# Nanobody design against a bacterial DUF3240 family protein

Target sequence: MKFLIITSVKEHEKDVLNLFKKAKITAFSDVDINGFKTNSAENLIDNWFSNSTDKIRSTLFFTFTEKEKIAVLLEAFKQFNQQKNLINPLRAIVLDVAQFI

Starting nanobody, numbered sequentially along the chain: EVQLVESGGGLVQAGGSLRLSCAASGFIFDDDVAYWYRQAPGKEREWVAAIFGRSTAIYADSVKGRFTISRDNSKNTVYLQMNSLKPEDTAVYYCNVDLDDDDGNTKDYWGQGTQVTVSS

Predicted structure:
Amino acid sequence: MKFLIITSVKEHEKDVLNLFKKAKITAFSDVDINGFKTNSAENLIDNWFSNSTDKIRSTLFFTFTEKEKIAVLLEAFKQFNQQKNLINPLRAIVLDVAQFI
Amino acid sequence: EVQLVESGGGLVQAGGSLRLSCAASGFIFDDDVAYWYRQAPGKEREWVAAIFGRSTAIYADSVKGRFTISRDNSKNTVYLQMNSLKPEDTAVYYCNVDLDDDDGNTKDYWGQGTQVTVSS
């Protein structure tokens, strides 16, 4: 049993759903999120005079699934990111589950 | 009409080899992802292998090093070479493809399956 977290910019939300179908993932949850990218600490003075913060509308998906489906999904995500040469690639994090109910 | 037809199954002794074929009609393999699944009696269908594009292949741990998935786009066919077969590999093997439709939705297609029986 693994826990999978995926983040995607909103314009790729349908692509993630199609990739879930390819990996035979039939149960998952999603939530709308904002992705933030702030300037480095070295640029704090410059940011102080700037009103802009990079905010990217995104979706977080999560599911509990077995490692075989994750293997398929991760390769599918890799192919998608490479084929599209994305500025904002799909991100996936796989965690071990110590306990569940 | 999309159709997938598996062939090449049969009875083989443990340690033997078989090559399964999945012939496709109603579409032409290109950058599609093709899969092999199997289902033993009384068990859930399980993933065996996938091929992405022409040559990027991934495998379930239970078959890694023994099975090889490949495709020949000139014959519109996906193969599963099964070596060092074990009784645990006994199952109906299914070819599967997920195709995008005109609306950008993914549709799931399965073949009828081919029986592989590995005797001890």
């Amino acid at each position: 049993m693994k826990f999978l977290i995926i983040t995607s910019v909103k314009e790729h939300e349908k692509d993630v759903l199609n990739l879930f179908k390819k990996a035979k993932i039939t149960a998952f949850s999603d939530v709308d999120i904002n992705g933030f990218k702030t300037n480095s600490a070295e640029n704090l003075i410059d940011n102080w005079f700037s009103n802009s913060t990079d905010k990217i509308r995104s979706t977080l998906f999560f599911t509990f699934t077995e490692k075989e489906k994750i293997a398929v999904l991760l390769e599918a995500f890799k192919q998608f990111n490479q084929q599209k040469n994305l500025i904002n690639p799909l991100r996936a994090i796989v965690l071990d589950v110590a306990q569940f109910i | 009409e999309v159709q997938l037809v598996e062939s090449g199954g049969g009875l083989v002794q443990a340690g033997g080899s078989l090559r399964l074929s999945c012939a496709a009609s109603g579409f032409i393999f290109d950058d599609d992802v093709a899969y092999w699944y199997r289902q033993a009696p009384g068990k859930e269908r399980e993933w065996v292998a996938a091929i992405f594009g022409r040559s990027t292949a991934i495998y379930a741990d239970s078959v890694k090093g023994r099975f090889t998935i490949s495709r020949d786009n000139s014959k519109n066919t996906v193969y599963l070479q099964m070596n060092s077969l074990k009784p645990e590999d006994t199952a109906v093997y299914y070819c599967n493809v997920d195709l995008d439709d005109d609306d950008g939705n993914t549709k799931d297609y399965w073949g009828q399956g081919t029986q592989v029986t590995v005797s001890s």

All structures and outcomes here are model predictions, and none was checked by experiment.

## Round 1: G104K

G104K scored level with the starting design, which remained the template, the best design so far. This CDR3 position kept its backbone hydrogen bond to target N18, while the lysine added contact with target K14 and a salt bridge to D15. The contacts do not explain why these additions brought no benefit.

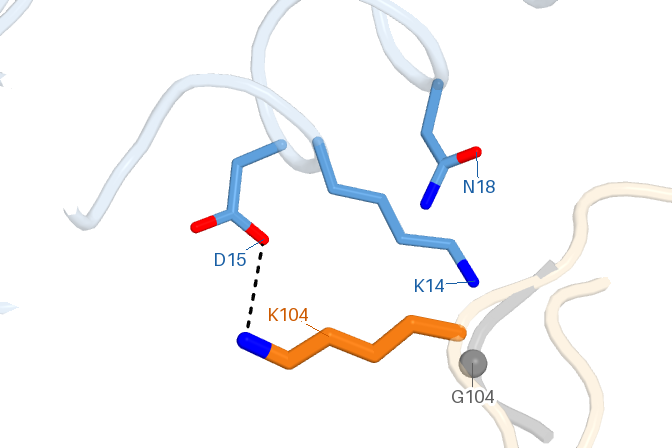
G104K near target K14, D15 and N18, with the old side chain gray, the new one orange and target residues blue. These views use one predicted model apiece and draw its polar contacts as dashes; the description keeps to bonds found in a majority of the models.

## Round 2: F52K+D98W+T106W

F52K+D98W+T106W was far inferior by the score and was dropped. In the template, F52 in CDR2 lay against target E75, A76 and Q79. In CDR3, D98 formed a salt bridge with target K24, and T106 sat against N18, K21 and K22. The variant could not be placed reliably on the target. Crowding by the tryptophans or the new charge at 52 could have been responsible.

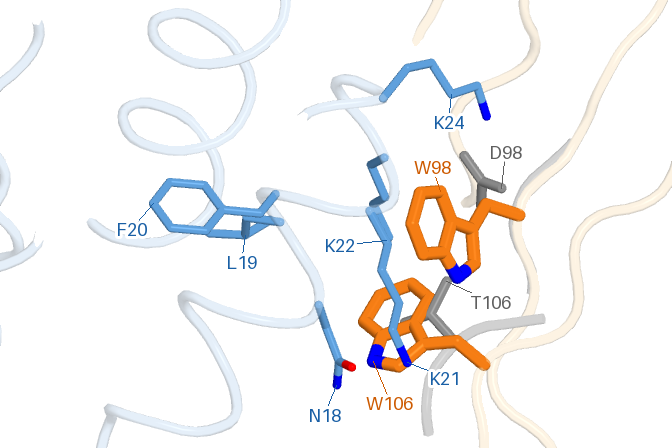
T106W and D98W, with the variant laid onto the earlier pose, near target N18, L19, F20, K21, K22 and K24.

## Round 3: F52L

F52L proved superior by the score and became the template. Leucine kept the contacts with target E75 and A76, gave up Q79 and reached V72. Binder Y35 and I58 gained contacts with target K24 and A71, respectively, while binder W47 lost V72 and D103 lost its backbone hydrogen bond to K14. A smaller aliphatic side chain probably suited this partly nonpolar helical surface better than the ring did.

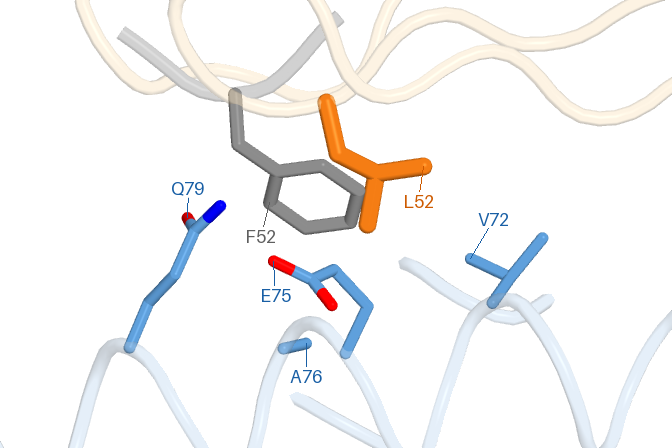
F52L beside target V72, E75, A76 and Q79.

## Round 4: D31I+D98V+T106V

By the score, D31I+D98V+T106V was superior, and all three changes were carried forward. In CDR1, D31 had hydrogen-bonded to target Q83, whereas I31 had no lasting contact. V98 stayed against target K22 without the salt bridge to K24, and V106 stayed against N18, K21 and K22 without the hydrogen bond to N18. Binder D32 also gained contact with K22. The valines may have suited the long hydrocarbon stems of the lysines, although this round could not separate the three effects.

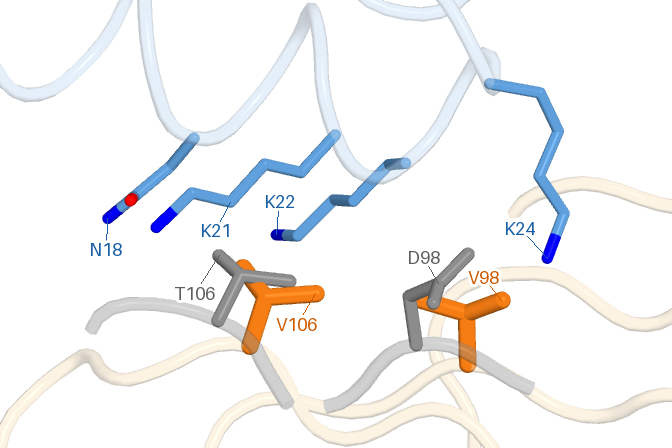
T106V and D98V near target N18, K21, K22 and K24.

## Round 5: L52R+G53L

L52R+G53L scored as inferior and was set aside. Of leucine's target partners, R52 retained A76 but lost V72 and E75. Both changed CDR2 residues hydrogen-bonded to target Q79, L53 through its backbone, and binder S55 bonded to E75. Meanwhile, binder Y35 lost V72 and T56 lost E75. The new polar contacts apparently did not repay the lost packing.

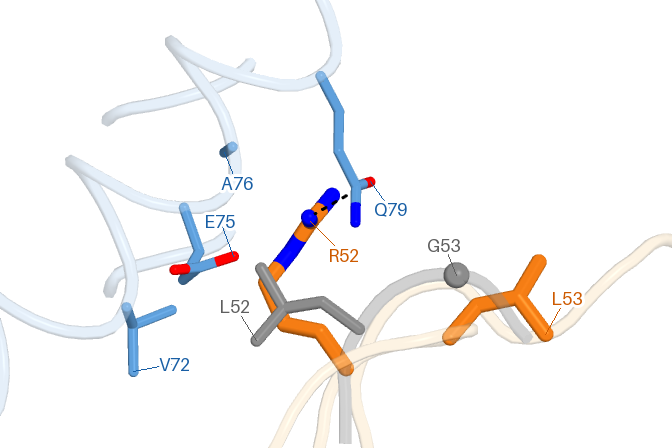
L52R and G53L beside target V72, E75, A76 and Q79.

## Round 6: L52F+V98Q

The score put L52F+V98Q far below the template, which stood. F52 touched target V72, E75, A76 and Q79, but binder I58 lost V72. Q98 remained against target K22 and added a hydrogen bond to the backbone of K21. The result agreed with the preference for leucine in round 3, though glutamine may also have contributed.

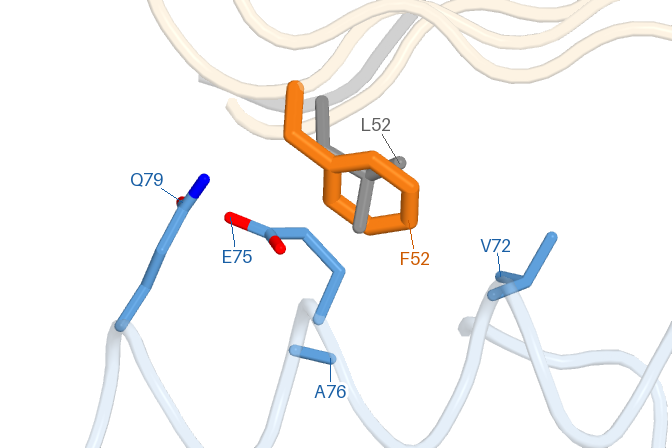
L52F beside target V72, E75, A76 and Q79.

## Round 7: L52I+S55D

L52I+S55D was superior by the score and supplied the next template. Isoleucine preserved leucine's contacts with target V72, E75 and A76, and its backbone formed a hydrogen bond to Q79. Neither serine nor aspartate at CDR2 position 55 held a stable contact. Branching nearer the backbone may have positioned the loop better, but an indirect effect of D55 could not be excluded.

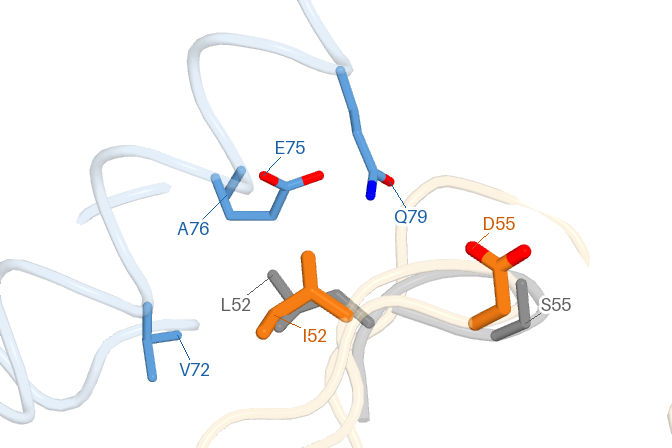
L52I and S55D near target V72, E75, A76 and Q79.

## Round 8: I31D

Reverting with I31D gave an inferior score, so isoleucine stayed. I31 had no persistent target contact, and D31 only grazed target Q79. Elsewhere, binder I52 lost its backbone bond to Q79 and V106 lost K22, although Y37 gained K24. Position 31 therefore seemed to act indirectly, perhaps through the shape of CDR1.

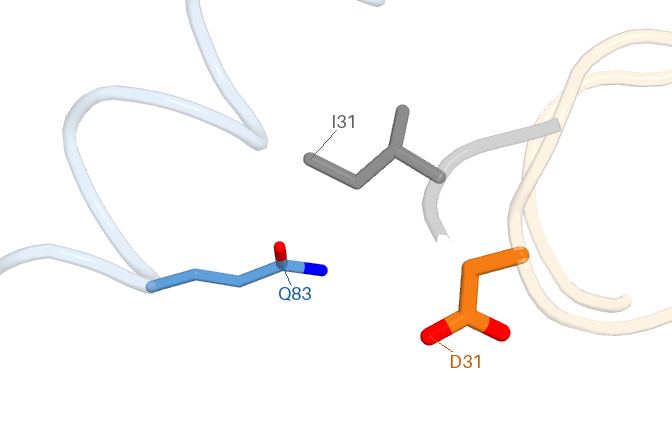
I31D near target Q83, with the old binder laid onto the new pose.

## Round 9: Y35M+A50V

Y35M+A50V came out far inferior by the score and was discarded. Y35 in CDR1 had linked two parts of the site, hydrogen-bonding to the backbone of target K22 while resting against K24 and V72. Methionine, lacking the ring and hydroxyl, kept only K24. V50 in CDR2 merely brushed target V72, as alanine had, and binder I52 and I58 lost A76 and V72, respectively. Removing the tyrosine was the likelier cause, though it was not tested alone.

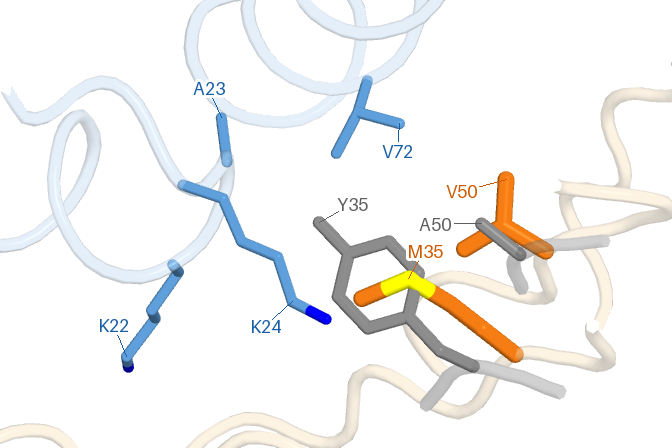
Y35M and A50V near target K22, A23, K24 and V72.

## Round 10: D30N+Y35E

With D30N+Y35E the score was inferior, and the template was retained. CDR1 position 30 had no regular target contact before or after. E35 formed a salt bridge with target K24 but gave up tyrosine's links to K22 and V72. Binder W110 gained contact with K24, while D108 lost its own salt bridge to it, so one ion pair had in effect replaced another.

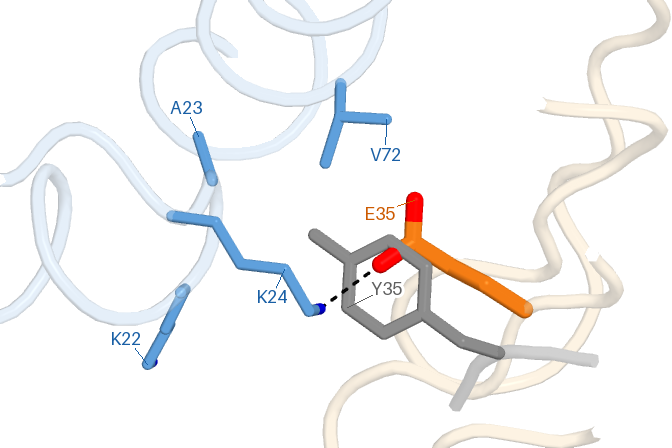
Y35E near target K22, A23, K24 and V72.

## Round 11: D30E+G53R

D30E+G53R ranked as inferior by the score and was not kept. E30 made no lasting contact. Where glycine had only skimmed target Q79, R53 bonded to it through the backbone, and binder R54 bonded to Q82. However, binder I52 lost V72, A76 and its own bond to Q79. As in round 5, a large side chain at 53 coincided with poorer packing at 52, suggesting that glycine helped the loop sit properly.

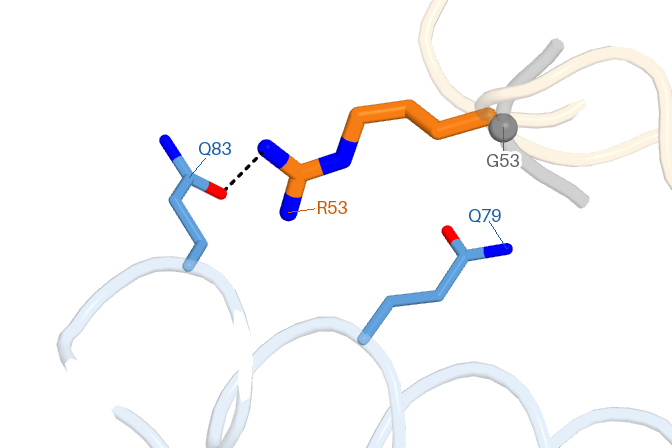
G53R near target Q79 and Q83.

## Round 12: Y35L+I52P

The score for Y35L+I52P was far inferior, leaving the template in place. L35 maintained none of tyrosine's contacts. P52, whose ring constrains the backbone, kept target V72 and E75 but lost A76 and the bond to Q79. Binder G104 also lost its bond to target N18. New contacts from binder V33 to K22 and R54 to Q79 apparently could not offset disrupting two central positions.

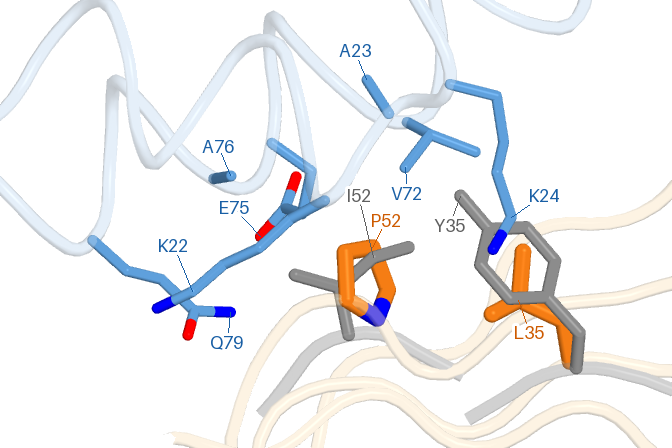
I52P and Y35L near target K22, A23, K24, V72, E75, A76 and Q79.

## Round 13: V98E

V98E left the score essentially unchanged and was not adopted. Glutamate kept valine's contact with target K22 and added a salt bridge to K24, while binder N105 gained a hydrogen bond to K14. Position 98 thus tolerated either a small nonpolar residue or this acid, perhaps because both could lie along K22.

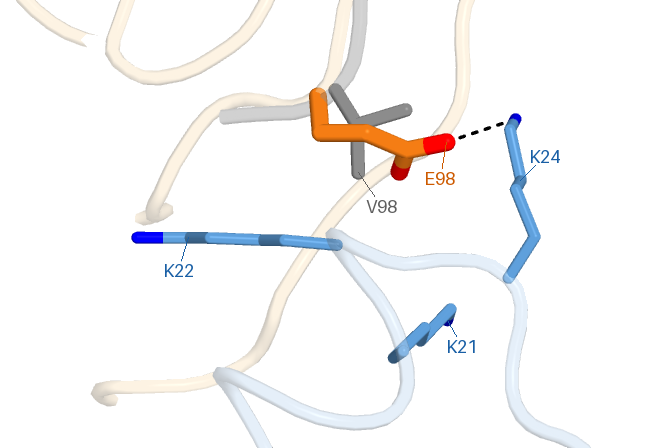
V98E near target K21, K22 and K24.

## Round 14: Y35N+D108A

Y35N+D108A was far inferior by the score and was dropped. The nanobody adopted a different pose, in which N35 only brushed target E68 and V72. A108 in CDR3 lay against E68, whereas aspartate had paired with K24. Removing two links to K24 together may have unseated the binder.

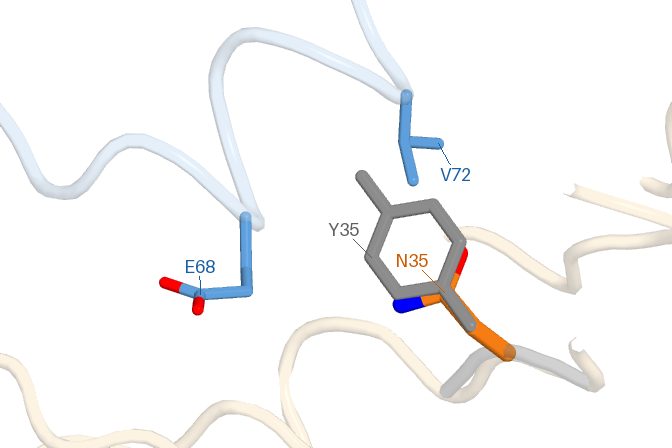
Y35N near target E68 and V72, with the old binder laid onto the new pose.

## Round 15: D30N

D30N alone was about even by the score, so D30 remained. Neither side chain engaged the target consistently. This neutral result pointed to Y35E as the cause of the decline in round 10.

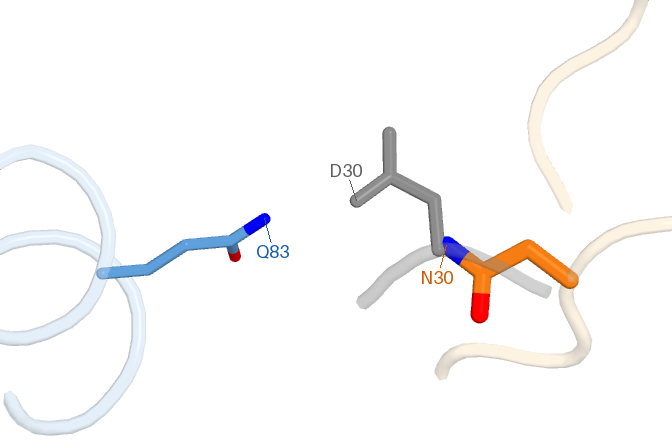
D30N near target Q83.

## Round 16: N96Q

N96Q yielded an inferior score and was set aside. Glutamine at this CDR3 position still hydrogen-bonded to target K24, but binder D108 lost its salt bridge to that lysine. The extra methylene may have shifted K24 so that it could no longer reach both partners.

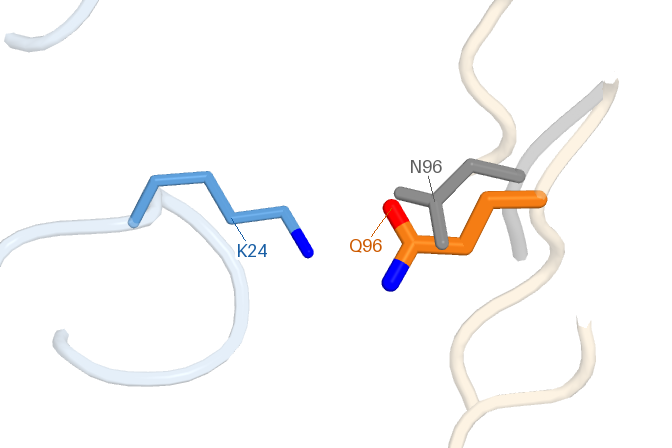
N96Q beside target K24.

## Round 17: V33F+A34L+I58F

By the score, V33F+A34L+I58F was inferior, and the template held. In CDR1, V33 had only grazed target K22 and V72, whereas F33 pressed against L19, K22, A23, V72 and A76. Position 34 still had no stable contact. F58 in CDR2 added target E75 to A71 and V72. Binder Y37 gained K24, but Y35 lost V72, so the added bulk may have displaced the tyrosine.

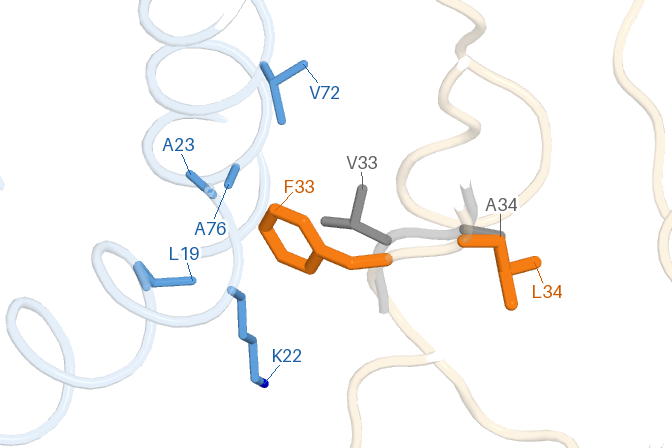
V33F and A34L near target L19, K22, A23, V72 and A76.

## The final design

The best design was the template from round 7, carrying D31I+F52I+S55D+D98V+T106V. It was far superior to the start by the score, and its interface was predicted with moderate confidence.

Final sequence: EVQLVESGGGLVQAGGSLRLSCAASGFIFDIDVAYWYRQAPGKEREWVAAIIGRDTAIYADSVKGRFTISRDNSKNTVYLQMNSLKPEDTAVYYCNVVLDDDDGNVKDYWGQGTQVTVSS

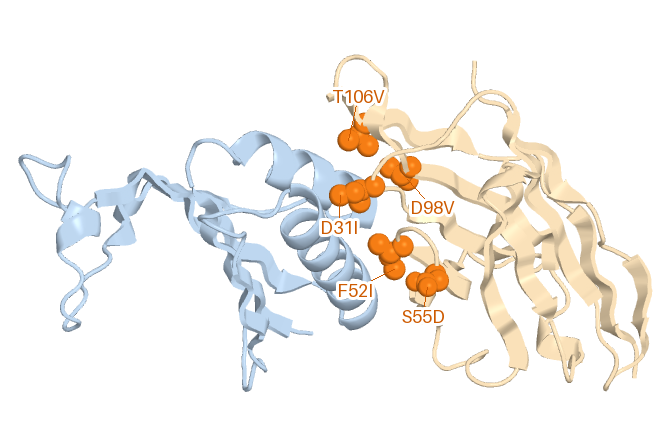
The final complex, with the target pale blue, the binder pale orange and side chains that differ from the start as orange spheres.

## What the predictions favored

The predictions favored tyrosine at binder position 35, linking the backbone of target K22 with K24 and V72. Every variant lacking it was inferior, though each carried a second change. Position 52 was best served by a medium-sized aliphatic residue against target V72, E75 and A76, with G53 beside it and I58 against A71 and V72.

Target K24 was best met by the short amide of binder N96 together with the acid of D108. Valines at binder positions 98 and 106 lay along target K22, with glutamate also acceptable at 98. Isoleucine was preferred to aspartate at binder position 31 despite having no steady contact.

The predictions argued against replacing binder Y35, lengthening N96 or returning to phenylalanine at 52. Combinations that put a positive charge or proline at 52, or bulky residues at 33, 53, 58, 98 or 106, also fared poorly, although individual blame was unresolved. Extra salt bridges from binder positions 98 and 104 brought no predicted advantage.